An alanine at the end of a helix is the landmark of this site, small enough to let the binder reach its backbone. It belongs to the target, a winged helix-turn-helix domain-containing protein from Neisseriaceae, and the binder is a nanobody.

Target sequence: MKFPPFTDNSQSGEILSILTAGGTLTHREAMQLGIMCFTARITEIRAAGYNVICHMETSKNKHGKPIKYGRYSLIKGGSHE

Starting nanobody: QVQLVEYGGGSVQAGGYLRLSCVASGSTSSIILMGWYRQAPGKERELVASILSFGSTNYADSVKGRFTISRDNAKNTVYLQMNSLKPEDTAVYYCAALTRRSYYPIYWGQGTQVTVSS

Predicted structure:
């Protein structure tokens, strides 16, 4: 018997619900949702047994310079059905 | 509560295009993600594209460069522009929404059929 590892109104719960829905998040996107300690929340989610992966992406800032950042997603083992 | 209604499905020949729309109604101010999912017969439902409330988008690798998700916040409507359609894109397409502070509830539309013939 498995229960949700986080409460409704927790930041880890909100991140997990986005990732479980097939969405992804970057650190900047998490900040726009008001989640300031994103790395700690990812650590909590991983500790709860979820396989959260990070793929590095490159884009350009407003001055055209390349920047790299991580995009987080969930690897599903059938728990998302 | 949120209700989602999809529009724009239909049949098209390979290489063609379609534009889907999804209108959200009800308690829409709490929506943090909207997206399009698809399910072909005998396959699992898969994410096609999603858009966060502040505009950031994500796409499945199989549709990158061909499909574009966009949103009109004033109309609570999300669009999926599907270009260069392939027979592999044939599926029922579902609109989905996720609200803040939820126990993983995702709201689903009833789906719209997209059929791409060769």

Numbering is sequential along each chain, not by an antibody scheme. That alanine, A21, takes a backbone hydrogen bond from binder Y37. Binder I32 and L98 cover target I18, CDR2 gathers around target E29, and CDR3 reaches target D8 and E14.

All structures and binding effects here come from computation, and only experiments could confirm them. Each step mutates the running best nanobody and is compared with it.

## Step 1: S53M, N58Y, R101Y

Binder S53 has no steady contact, N58 grazes target G22, T24 and R71, and R101 grazes target D8. Replacing all three underperforms in silico. No reliable pose emerges, so contacts cannot explain the loss.

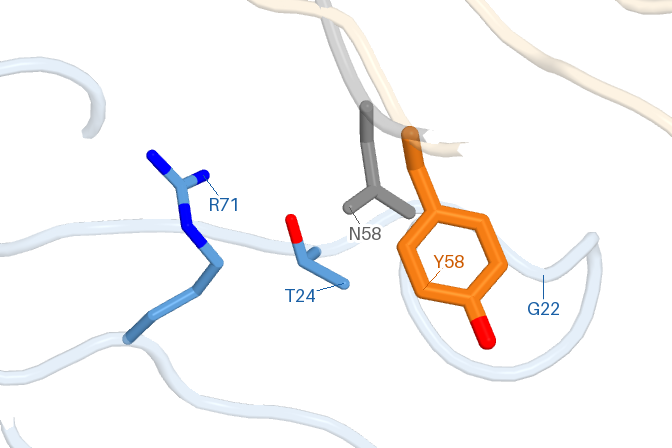
N58Y beside target G22, T24 and R71, with the old side chain gray, the new one orange and target residues blue. Only one of the repeated predictions is pictured each time, with dashes for its possible hydrogen bonds; a bond that most other predictions lack is treated as absent in the text.

## Step 2: S56R, R100Y

Binder S56 hydrogen-bonds to target E29, while R100 pairs with target E14 and bonds to the target L33 backbone. The result is a predicted loss. The pose is uncertain, but removing polar links to both glutamates is a plausible cause.

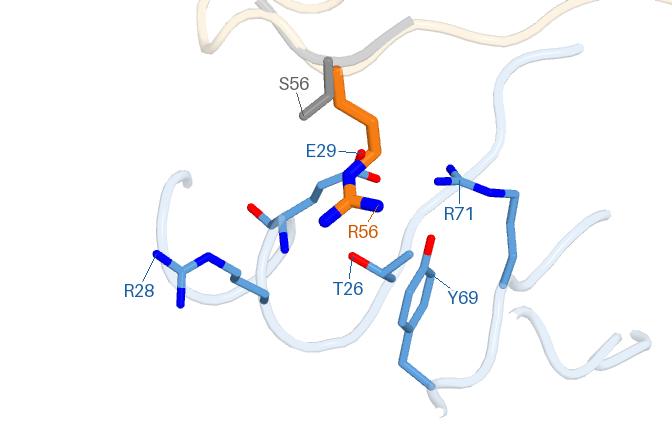
S56R laid onto the earlier pose, near target R28, E29 and R71.

## Step 3: S102R

Binder S102 only brushes target D8. Arginine outperforms it in silico and is kept. The longer, positive side chain forms a salt bridge with D8, and binder Y104 gains contacts with target S10, G13 and E14. Both effects may contribute.

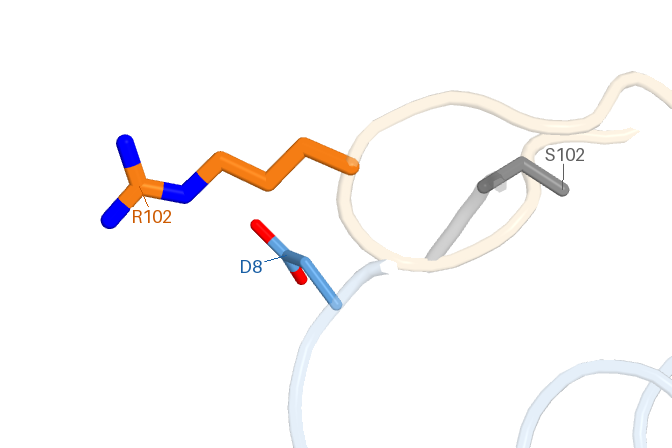
S102R beside target D8.

## Step 4: Y104R

Binder Y104 lies on target G13, E14 and S17 and hydrogen-bonds to the S10 backbone. The arginine variant is a poorer predicted binder. It touches the same helix residues and bonds to the target D8 backbone instead, suggesting that a ring suits this surface better than a flexible cation.

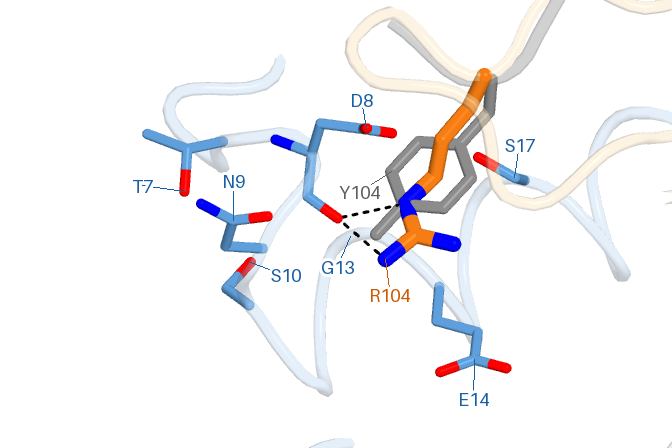
Y104R among target D8, S10, G13, E14 and S17.

## Step 5: F54N

Binder F54 rests against target E29, Q32 and L33. Asparagine brings a predicted loss. It leaves E29 and hydrogen-bonds to Q32, but its amide is probably a poor partner for the target leucine.

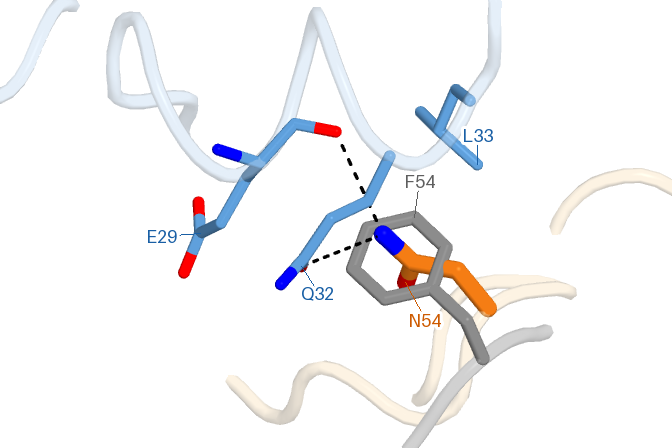
F54N against target E29, Q32 and L33.

## Step 6: R100N, Y104H

Binder R100 forms a salt bridge with target E14, and Y104 covers the helix around it. This pair underperforms in silico. N100 scarcely reaches target N9 and E14, and H104 holds no steady contact, so either loss could be responsible.

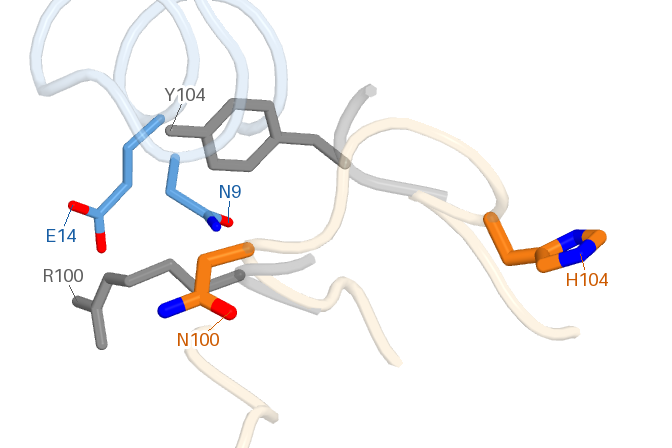
Y104H and R100N near target N9 and E14, with the old binder laid onto the new pose.

## Step 7: Y104F

This mutation removes the hydroxyl from binder Y104, which bonds to the target S10 backbone. It gives a predicted gain and carries forward. F104 lies against target N9, G13, E14 and S17, so ring packing apparently matters more than that bond.

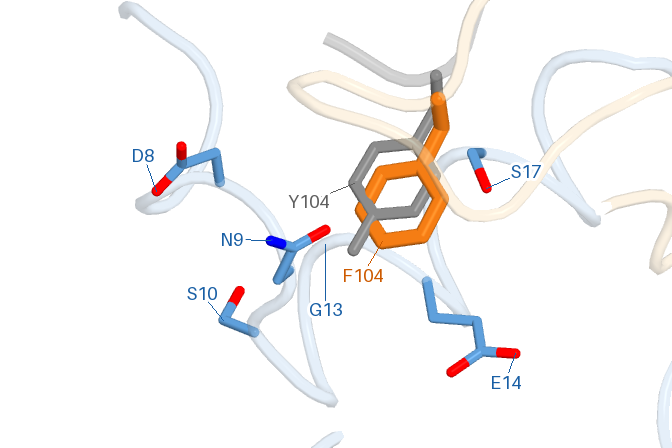
Y104F beside target N9, S10, G13, E14 and S17.

## Step 8: P105E

Binder P105 makes no lasting target contact. With glutamate, the predicted loss is large. E105 finds no partner either, and binder R102 loses its salt bridge to target D8. Proline may support this particular conformation of CDR3.

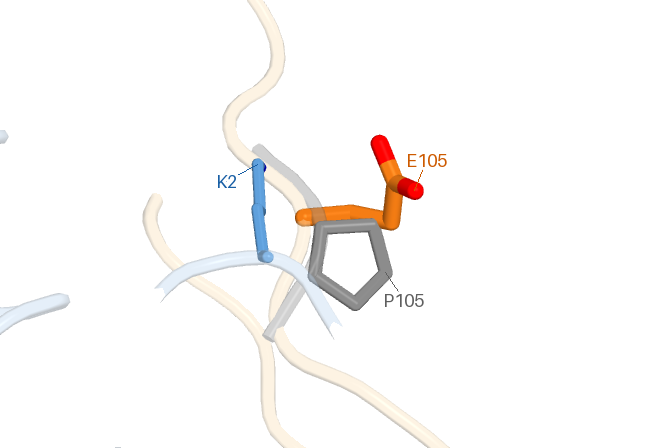
P105E near target K2.

## Step 9: L33F, F104L, P105E

The binder's L33 grazes target I18, F104 covers the helix around target G13, and P105 has no steady partner. The combination is a better predicted binder and becomes the running best.

Binder F33 reaches target I18, A21 and G23, L104 moves to target L16, S17 and T20, and Y103 gains target F6 and T7. E105 still lacks contacts. Fuller hydrophobic packing or the rearranged loop may offset its earlier cost, though no mutation can be singled out.

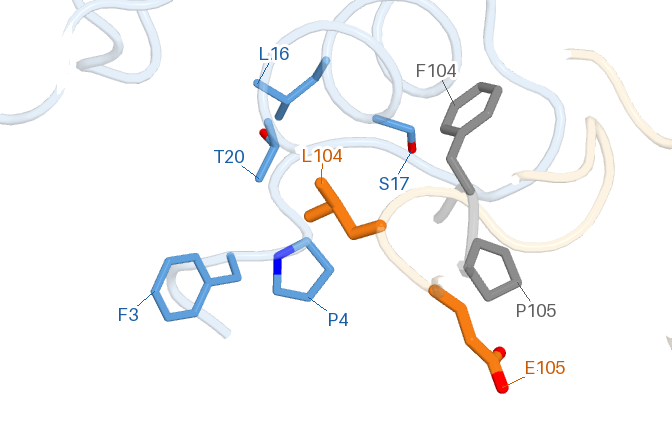
F104L and P105E near target L16, S17 and T20, with the old binder laid onto the new pose.

## Step 10: R101G, L104F, I106L

Binder R101 skims target D8 and N9, L104 sits by target L16 and T20, and I106 meets target A21. Together the mutations outperform the running best in silico and are retained.

The pose shifts. F104 returns to target G13, E14 and S17, touches D8 and N9, and forms a backbone-to-backbone hydrogen bond with target M1. L106 keeps A21. G101 hardly touches the target, but its flexibility may help seat the ring.

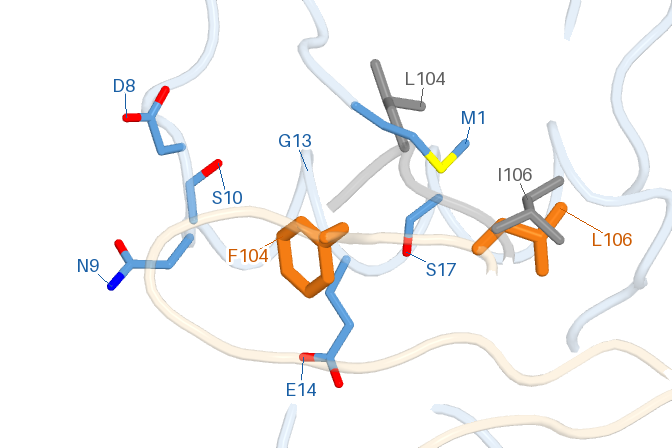
L104F and I106L with target M1, G13, E14 and S17, the old binder laid onto the new pose.

## Step 11: L52Y, Y103D, F104I

Binder L52 touches target E29, Y103 meets target K2 and D8, and F104 links target M1 to the helix. A large predicted loss follows. Although Y52 adds contacts, D103 puts negative charge beside D8, and I104 loses M1 and target G13. Repulsion and reduced packing are both plausible causes.

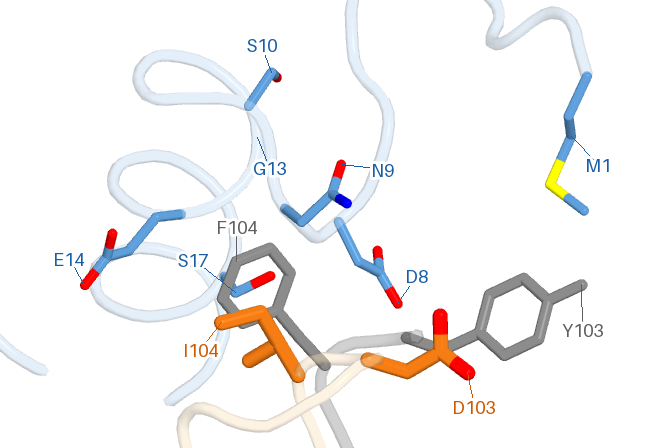
F104I and Y103D near target M1, D8, E14 and S17.

## Step 12: L98S, R100N, Y103Q

Binder L98 covers target S17 and I18, R100 now only grazes target E14, and Y103 contacts target K2 and D8. The variant is a much poorer predicted binder. In a shifted pose, S98 and Q103 make new hydrogen bonds, which apparently cannot repay the lost leucine packing and binder F104's bond to target M1.

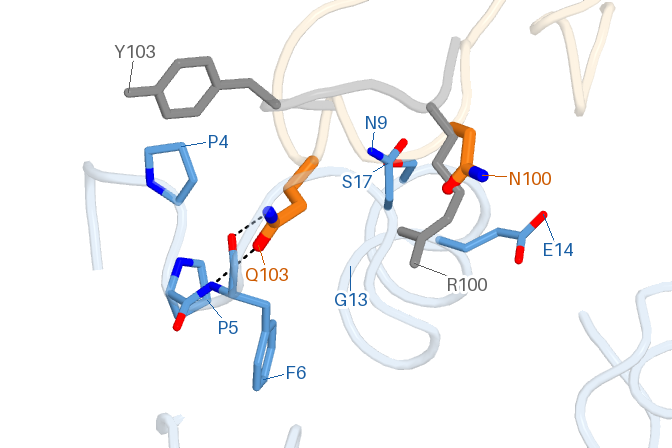
Y103Q and R100N near target P4, F6, E14 and S17, with the old binder laid onto the new pose.

## Step 13: G101D, Y103H, F104W

Binder G101 brushes target N9, Y103 leans on target K2 and D8, and F104 lies over target G13 and E14. These mutations underperform badly in silico. D101 and H103 have no steady contacts, while W104 leaves E14 and reaches target F3, P4 and L16, perhaps too bulky for the old seat.

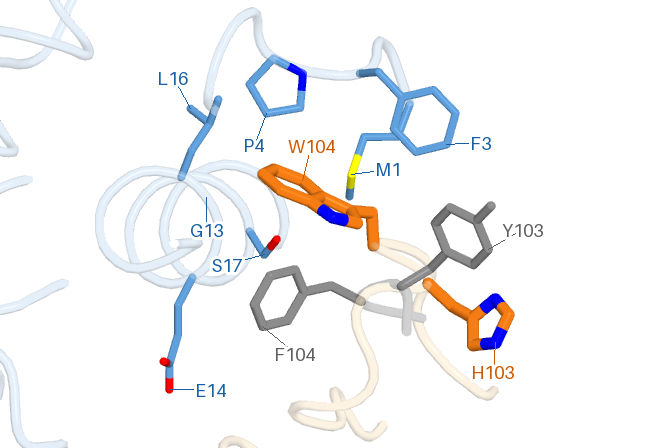
F104W and Y103H among target M1, F3, P4, G13 and L16.

## Step 14: I32Y, F54K

Binder I32 contacts target E14 and I18, and F54 contacts target E29, Q32 and L33. The predicted loss is large. Y32 keeps its partners and bonds to target S17, but K54 retains only Q32, and binder L106 leaves target A21. Lost nonpolar contact may be the cost.

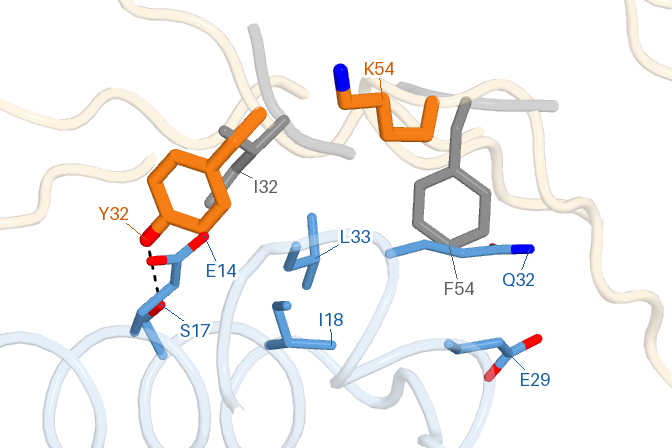
I32Y and F54K with target E14, S17, I18, Q32 and L33.

## Step 15: F54Y, R102S, F104Y

Binder F54 spans target E29 to L33, R102 now only skims target D8 and N9, and F104 touches both of those and the helix. The trio underperforms in silico. Y54 loses E29, Y104 loses D8 and N9, and S102 stays marginal. This fits the earlier preference for phenylalanine at 104 without isolating it.

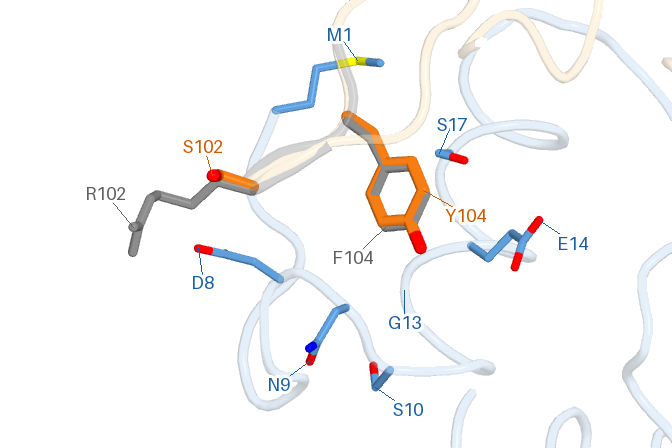
F104Y and R102S near target M1, D8, N9 and G13.

## Step 16: F54W, L106Y

Binder F54 lies against target E29, Q32 and L33, and L106 against target A21. Enlarging both yields a far poorer predicted binder. Crowding is conceivable, but there is no dependable pose to show it.

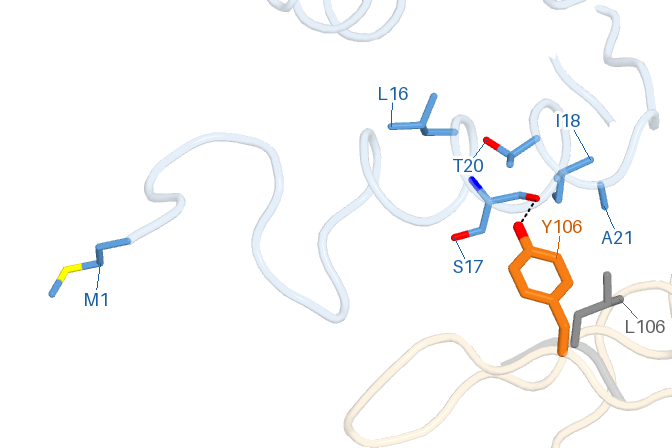
L106Y near target S17, T20 and A21.

## Step 17: M34T, F54P

Binder M34 has no steady target partner, while F54 touches target E29, Q32 and L33. This is a predicted gain, and both mutations stay. P54 keeps Q32 and L33, T34 remains without contacts, and binder F33 regains target A21. Proline may stiffen CDR2 while staying nonpolar, though T34 could act indirectly.

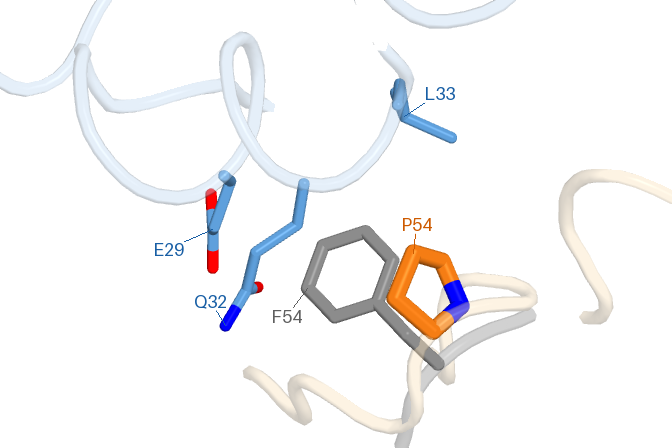
F54P against target E29, Q32 and L33.

## Step 18: G101R

The backbone of binder G101 now hydrogen-bonds to target N9. Restoring arginine underperforms in silico. R101 finds no steady partner, and binder F104 loses target N9 and its bond to target M1, suggesting that glycine permits a more favorable loop shape.

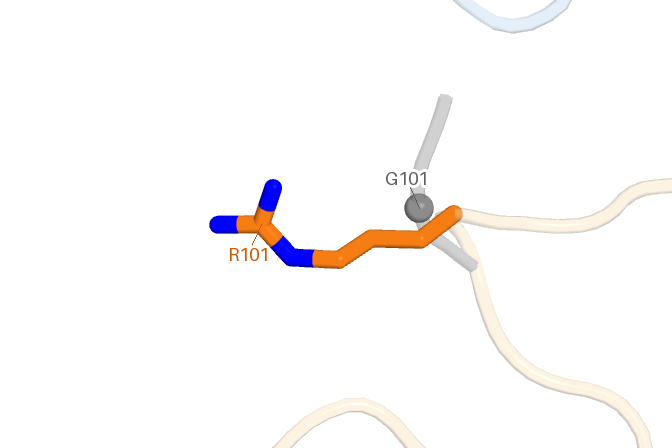
G101R, with no target residue close enough to draw.

## What the predictions favor

The best design overall comes from step 17 and is a far better predicted binder than the start. It carries L33F, M34T, F54P, R101G, S102R, Y104F, P105E and I106L.

Final nanobody: QVQLVEYGGGSVQAGGYLRLSCVASGSTSSIIFTGWYRQAPGKERELVASILSPGSTNYADSVKGRFTISRDNAKNTVYLQMNSLKPEDTAVYYCAALTRGRYFELYWGQGTQVTVSS

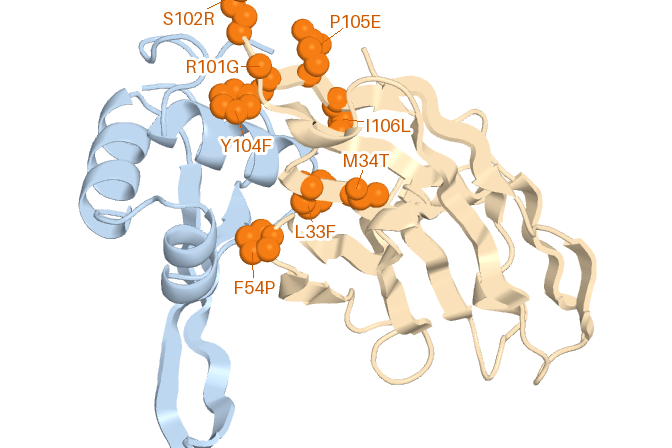
The final complex, with the target pale blue, the binder pale orange and side chains that differ from the start as orange spheres.

The predictions favor nonpolar cover over target I18 and A21, supplied by binder I32, F33, L52, L98 and L106, with Y37 bonding to the A21 backbone. They favor phenylalanine at binder 104, lying over target G13, and glycine at 101. Binder 54 appears to suit a nonpolar ring against target Q32 and L33.

Polar links complete the modelled interface: binder R100 to target E14, S56 to target E29, and N58 to target T24. Arginine at binder 102 helps when introduced, although its salt bridge later fades.

The clearest things to avoid are arginine at binder 104, arginine at 101 in the final loop, and asparagine at 54. Combined mutations also caution against an acid beside target D8, a small polar residue at binder 98, and tryptophan at 54 or 104. Across these predictions, new hydrogen bonds repeatedly fail to make up for lost packing.